Mutating a minibinder against a Treponema DUF5071 protein

The target is a DUF5071 domain-containing protein from Treponema.

Target sequence: MSKLQDLSWDKDRKLQEEAITYFSNAENFDFNILIKNAPKKLMANLVEIIANKKVDEQYKSIDGLLYLLQDLSWPGSEKAISLLKTFPKEILLPPLENTLKEASKENDDIWLGNLKMLIKYHSFTKDDFKNIDLIQVLEKAAW

Starting binder sequence: SSDPDLDALFALGRALHRQLSALFASRPFTRAEIIDAVNAAARPLRERVREEAERRGLSEEEVFELRVYVSRFARENREPFLAMHDANGSVFD

This is the structural model for those sequences.
Amino acid sequence: MSKLQDLSWDKDRKLQEEAITYFSNAENFDFNILIKNAPKKLMANLVEIIANKKVDEQYKSIDGLLYLLQDLSWPGSEKAISLLKTFPKEILLPPLENTLKEASKENDDIWLGNLKMLIKYHSFTKDDFKNIDLIQVLEKAAW
Amino acid sequence: SSDPDLDALFALGRALHRQLSALFASRPFTRAEIIDAVNAAARPLRERVREEAERRGLSEEEVFELRVYVSRFARENREPFLAMHDANGSVFD
Repeated sequence: MSKLQDLSWDKDRKLQEEAITYFSNAENFDFNILIKNAPKKLMANLVEIIANKKVDEQYKSIDGLLYLLQDLSWPGSEKAISLLKTFPKEILLPPLENTLKEASKENDDIWLGNLKMLIKYHSFTKDDFKNIDLIQVLEKAAW
Repeated sequence: SSDPDLDALFALGRALHRQLSALFASRPFTRAEIIDAVNAAARPLRERVREEAERRGLSEEEVFELRVYVSRFARENREPFLAMHDANGSVFD
């Protein structure tokens, strides 16, 4: 069994904990790609692994954390929000703008609304954004 | 946590689900039309959550749980139809 598959919620807890420890100490994994391609049963443990990383390593995984806000019922989504709330505005802004652009392209109104929740929490203003087209996207989003 | 106000919200969600199911059974829809219809149906749910949160002074945790419900409503009411549309090879909105 690969270490990645041991992150599944249906695996024995000892196997899950060993895999979490392995990936928490590992380098050169792109958790953005892992989260975006993972079955739901791996998602919560992938977020746990990111949370165990040093903060500067957590910043590399913001795209994956923002991806999980598509559906707040997805495993790991609540913890992803908790992590994202701890990040400085200047670190969060570039991946947030890219994600808003993606969600707008897909007309994903719920995802946009969930992203707007972070915008309100961090007190972003329209002056913070480099791409002014996103201001209209945010005004259209519910929440 | 269950109470009469939450029961009304869930009843609205079930009614909107039935309306969407009937709509999507009535004719073929494009991907864009499916997304727009679900967005429109989810709007009164979001509005009800906002109104309840304000009226009752709900905590952030309580509001989050209601947002979880709305997120699931939108995904479950559109994803089967988007998957069916994508499997049939249509790429036009």

All structures and binding effects described here are computed predictions, not measurements.

Trial 1. We begin with R46P in the binder's second helix, where R46 forms a salt bridge with target D109 and rests against I110, A142 and W143. Predicted affinity decreases sharply, and the model no longer places the binder reliably. Proline lacks the backbone NH that a helix needs, so it probably distorts this part of the binding surface.

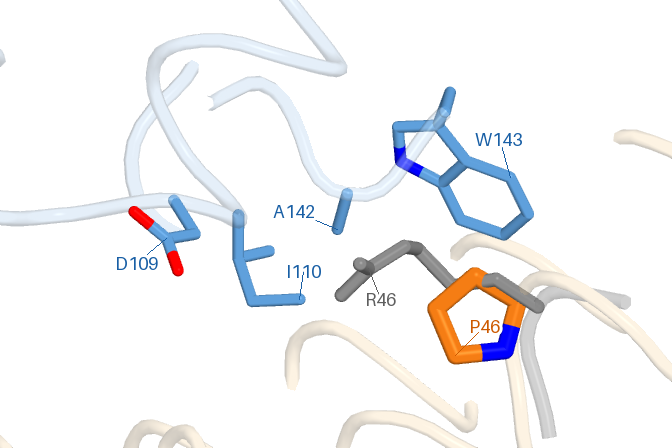
R46P near target D109, I110, A142 and W143, with the old side chain in gray, the new one in orange and target residues in blue. In every panel, a dashed line is a polar contact in that particular model; the description keeps to bonds found in a majority of the models.

Trial 2. R78I replaces an arginine in the binder's third helix that pairs with target D108. Predicted binding is far weaker, with no dependable docking. Isoleucine has neither the charge nor the reach of arginine, which likely matters beside this acidic loop.

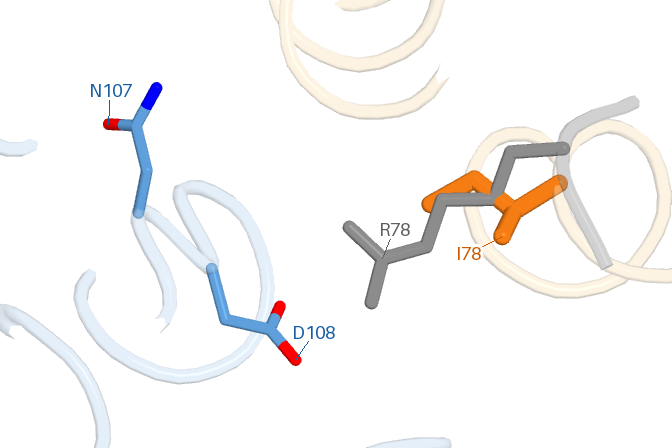
R78I, laid onto the earlier design's pose, near target N107 and D108.

Trial 3. R46A returns to the arginine that touches target D109, I110, A142 and W143. This mutation is predicted to boost binding, and the variant becomes the template. A46 touches only W143. Binder R78 gains a salt bridge to target E106, while V49 leaves W143 and R67 loses its hydrogen bonds to G113 and N114. The original salt bridge thus looks dispensable, and alanine, unlike proline, may suit the site by being small while favoring a helix.

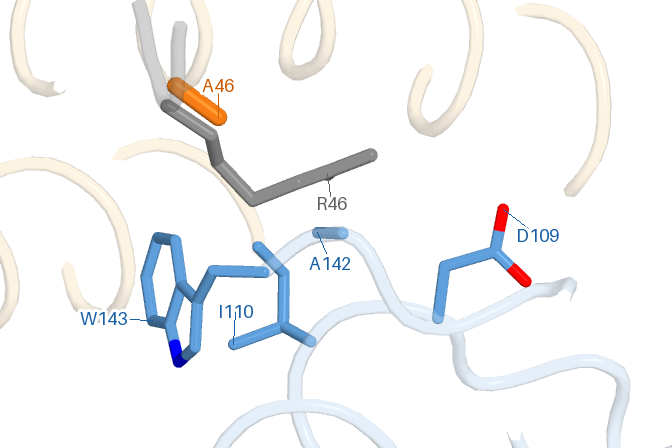
R46A beside target D109, I110, A142 and W143.

Trial 4. Next comes R67P/A74S/S90G, all in the third helix. Binder R67 lies against target W143 and A74 against I110, while S90 has no lasting contact. Predicted affinity decreases steeply, and the binder's placement becomes uncertain. A proline within the helix is a plausible cause, but the mutations are not separated here.

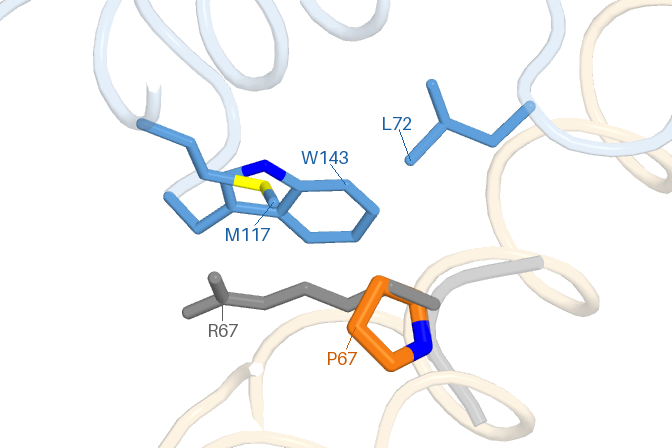
R67P near target L72, M117 and W143.

Trial 5. R67M changes only the binder arginine lying against target W143. It is predicted to diminish binding greatly, leaving no trustworthy model of the complex. Methionine keeps a long, flexible chain, so arginine's charged tip may matter, perhaps because cations interact well with aromatic rings.

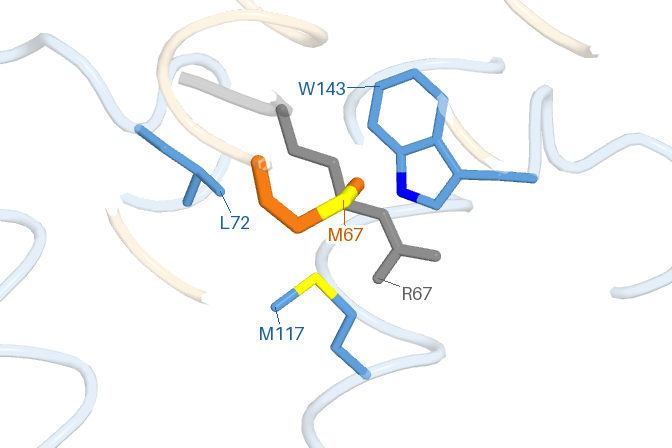
R67M near target L72, M117 and W143.

Trial 6. N39T alters a second-helix asparagine that hydrogen-bonds to the backbone of target N107 and touches D109. Predicted binding is much weaker, and no convincing docked arrangement emerges. Threonine is also polar, but it is shorter and branched, and probably cannot reach the loop backbone as the amide does.

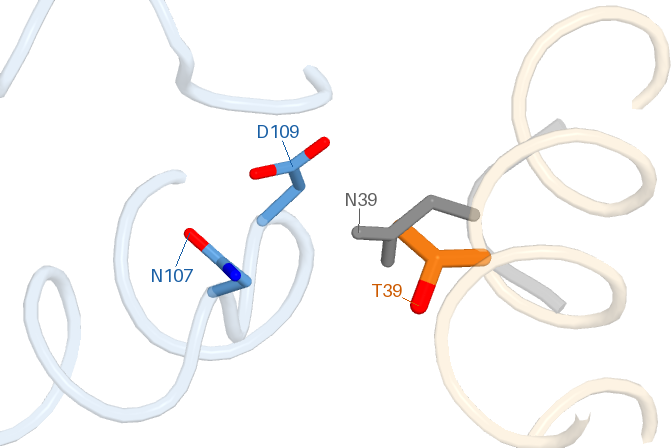
N39T beside target N107 and D109.

Trial 7. We now try R43H/E61A/A74S. In the template, R43 forms a salt bridge with target D109, E61 has no persistent partner, and A74 touches I110. Predicted affinity increases, and all three mutations carry forward. H43 hydrogen-bonds to D109 and meets A142, S74 stays against I110, and A61 remains out of contact. Binder A42, V49 and S71 pick up target I110, W143 and N114, respectively, while D36 loses its hydrogen bond to N107. The compact histidine may let the helix settle closer, although no single mutation can be credited.

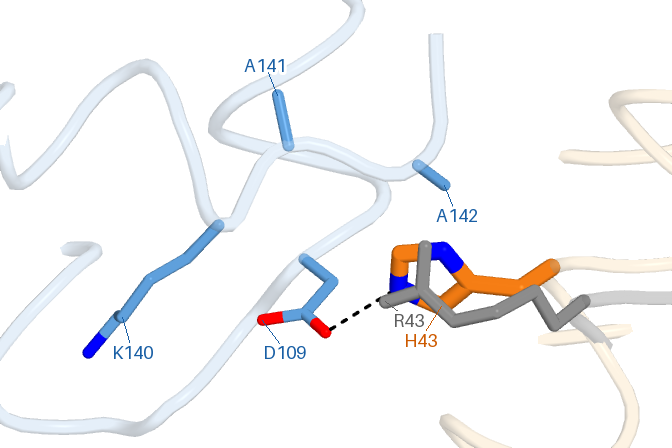
R43H with target D109, K140, A141 and A142.

Trial 8. D36Q changes a second-helix residue that currently has no regular contact with the target. Predicted binding is weaker, so the template stays. Q36 finds no partner either, and binder R75 gains a hydrogen bond to target Q70. These contacts do not explain the decline.

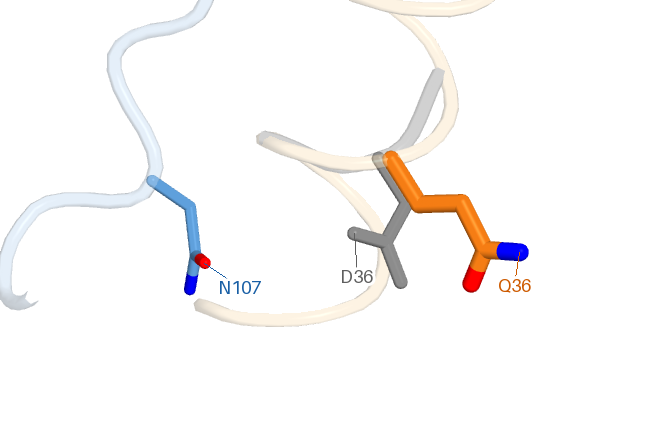
D36Q near target N107.

Trial 9. R50K swaps one positive side chain for another in the second helix, where R50 does not consistently touch the target. Predicted affinity is essentially unchanged, and the template keeps arginine. K50 reaches target W143, but that extra contact apparently adds little.

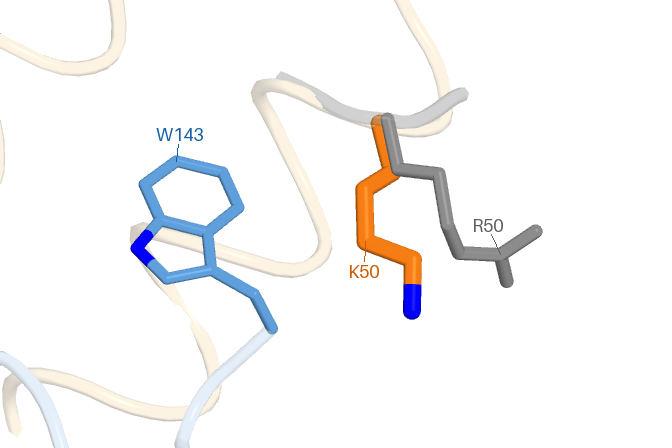
R50K near target W143.

Trial 10. In I34T/R67M/F92P, only binder R67 starts out at the interface, against target M117 and W143. The combination is predicted to diminish binding and is set aside. This time the binder still docks, with M67 touching L72 as well as M117 and W143, while T34 and P92 make no lasting contacts. However, binder R78 loses its hold on the target's E106 to D108 loop. Methionine at 67 has now appeared twice without benefit, though the other mutations may contribute here.

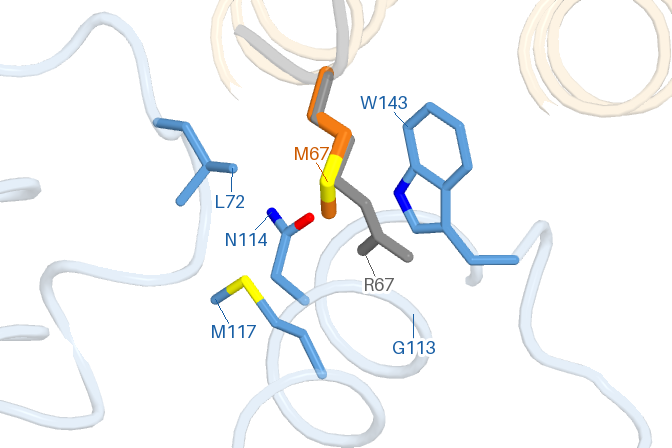
R67M among target L72, G113, N114, M117 and W143.

Trial 11. S74Y puts a large aromatic side chain where the binder's serine touches target I110. Predicted binding is stronger, giving us a new template. Y74 lies against D108 and I110 and hydrogen-bonds to the backbone of N107 and D109. Binder R67 also regains its bond to target N114, although E79 comes near the similarly charged D108. The ring probably fills space that serine left open, with its hydroxyl suited to the polar loop.

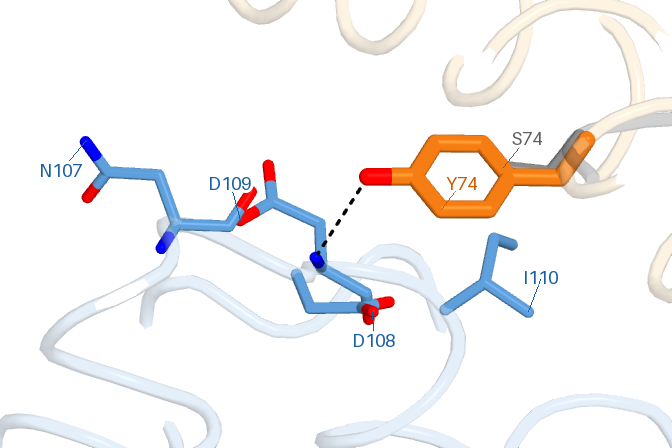
S74Y beside target N107, D108, D109 and I110.

Trial 12. P44V replaces a proline in the binder's second helix that has no sustained target contact. Predicted affinity increases, and V44 joins the template. Valine makes no direct contact either, but neighboring H43 gains a hydrogen bond to the backbone of target K140, and D36 bonds to N107 again. Binder N39 loses a hydrogen bond to D109, R67 loses one to G113, and V49 leaves W143. The benefit is probably indirect, with a more regular helix presenting its side chains better.

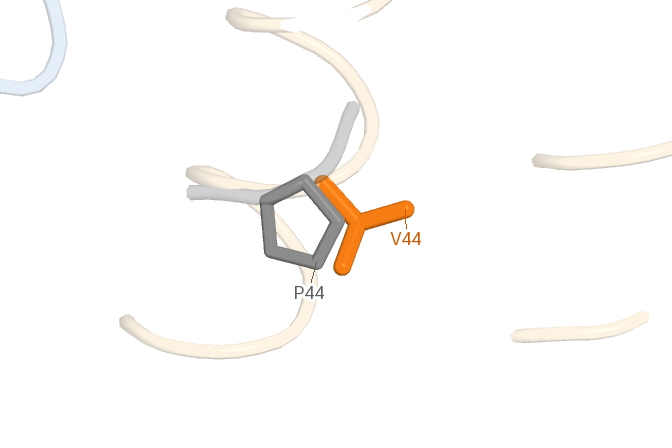
P44V, with no target residue close enough to be drawn.

Trial 13. V68T adds polarity to a third-helix position resting on target L72 and S73. Predicted binding is about the same, and valine stays. T68 touches the same residues, suggesting that the similar branched shape is enough here.

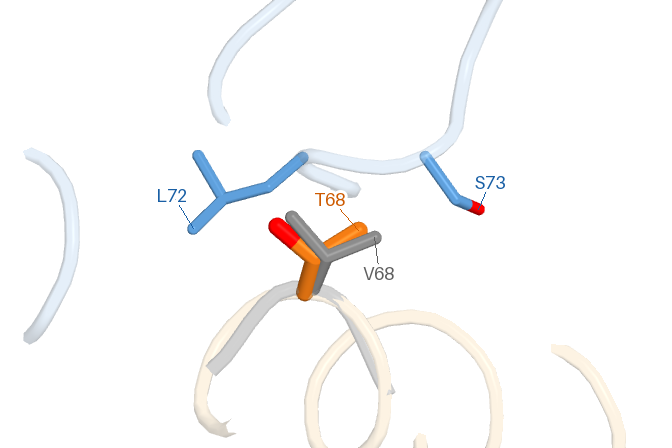
V68T against target L72 and S73.

Trial 14. Consider I35V/S71A/R72H. Binder I35 touches target N107, S71 touches D71 and L72, and R72 touches S73. Together, the mutations are predicted to diminish binding, and none is kept. All those contacts survive, and H72 even adds a hydrogen bond to S73. The smaller side chains may fit less snugly, but the contacts offer no clear explanation.

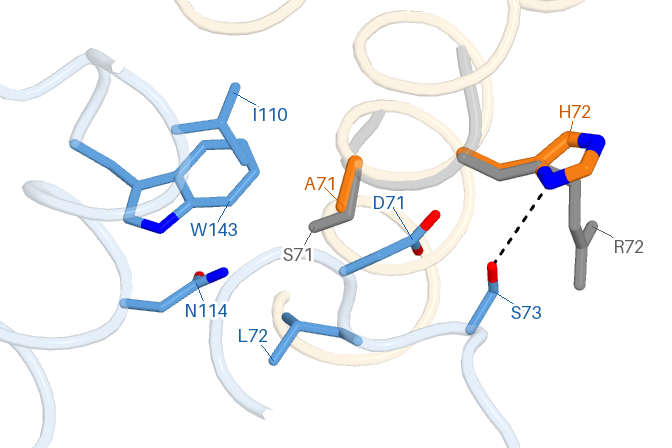
S71A and R72H with nearby target residues, including D71, L72 and S73.

Trial 15. I35N/V68S/R75H changes binder I35, against target N107, and V68, against L72 and S73. It also replaces R75, which forms a salt bridge with D108, bonds to the Q70 backbone and touches D71 and W74. Predicted affinity decreases, leaving the template in place. N35 still touches N107, and S68 adds hydrogen bonds to the L72 and S73 backbone. H75 bonds to D71 but reaches neither D108 nor W74. Binder S71 and Y74 gain backbone bonds, while F64 loses target I81 and M117, and R78 loses its bond to N107. The lost salt bridge and packing may outweigh the new hydrogen bonds, though no mutation is isolated.

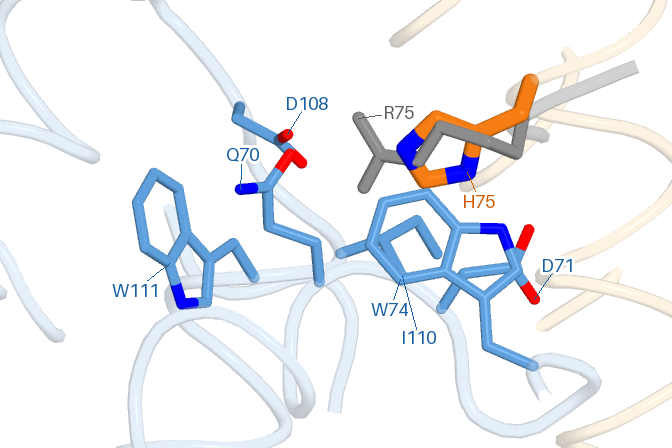
R75H among target Q70, D71, W74, D108, I110 and W111.

Trial 16. F64Y adds a hydroxyl to the binder ring that sits against target L72, E78, I81 and M117. Predicted affinity hardly moves, and phenylalanine is retained. Y64 has the same neighbors, so the ring probably does the work on this largely hydrophobic patch.

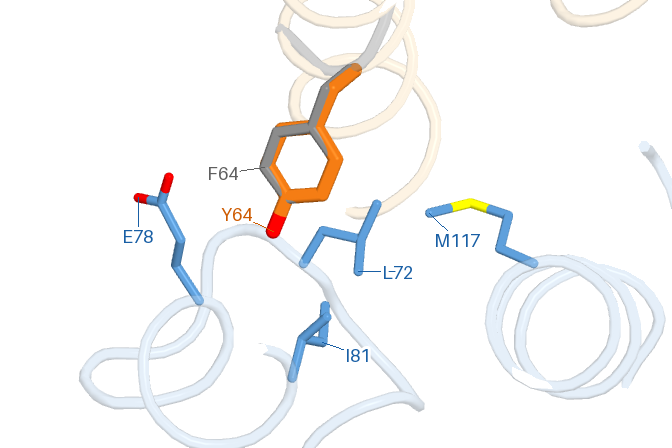
F64Y against target L72, E78, I81 and M117.

The best design is the template from trial 12, carrying R43H/P44V/R46A/E61A/A74Y. Its predicted binding is far stronger than that of the starting binder, and its interface is modelled with confidence.

Final binder sequence: SSDPDLDALFALGRALHRQLSALFASRPFTRAEIIDAVNAAAHVLAERVREEAERRGLSEAEVFELRVYVSRFYRENREPFLAMHDANGSVFD

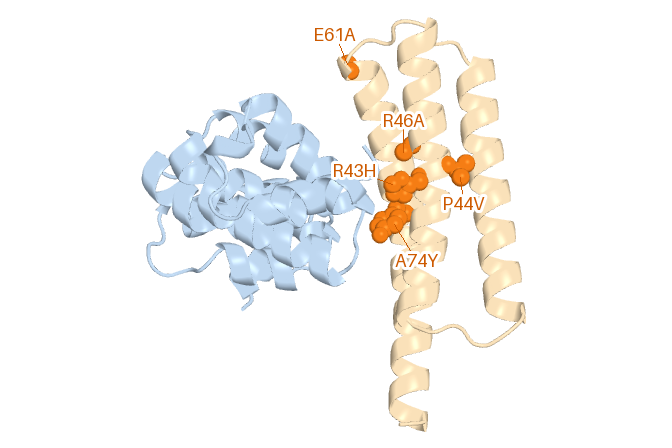
The final complex, with the target in pale blue, the binder in pale orange and side chains that differ from the start as orange spheres.

So what does this target want? Along its E106 to I110 stretch, the predictions favor a binder with asparagine at 39 and arginine at 78 for backbone hydrogen bonds, and tyrosine at 74 to cover D108 and I110. Binder R75 bridges to D108, and H43 links D109 to the target's C-terminal end, although neither was tested alone. Near target W143, they favor a small alanine at binder position 46 and arginine at 67. Around target L72, they accept either aromatic residue tried at 64 and either valine or threonine at 68.

The predictions argue against proline at binder positions 44 and 46, threonine at 39, glutamine at 36, and hydrophobic replacements for R67 or R78. They favor well-formed helices and well-fitted side chains, since an added contact alone does not reliably improve predicted binding.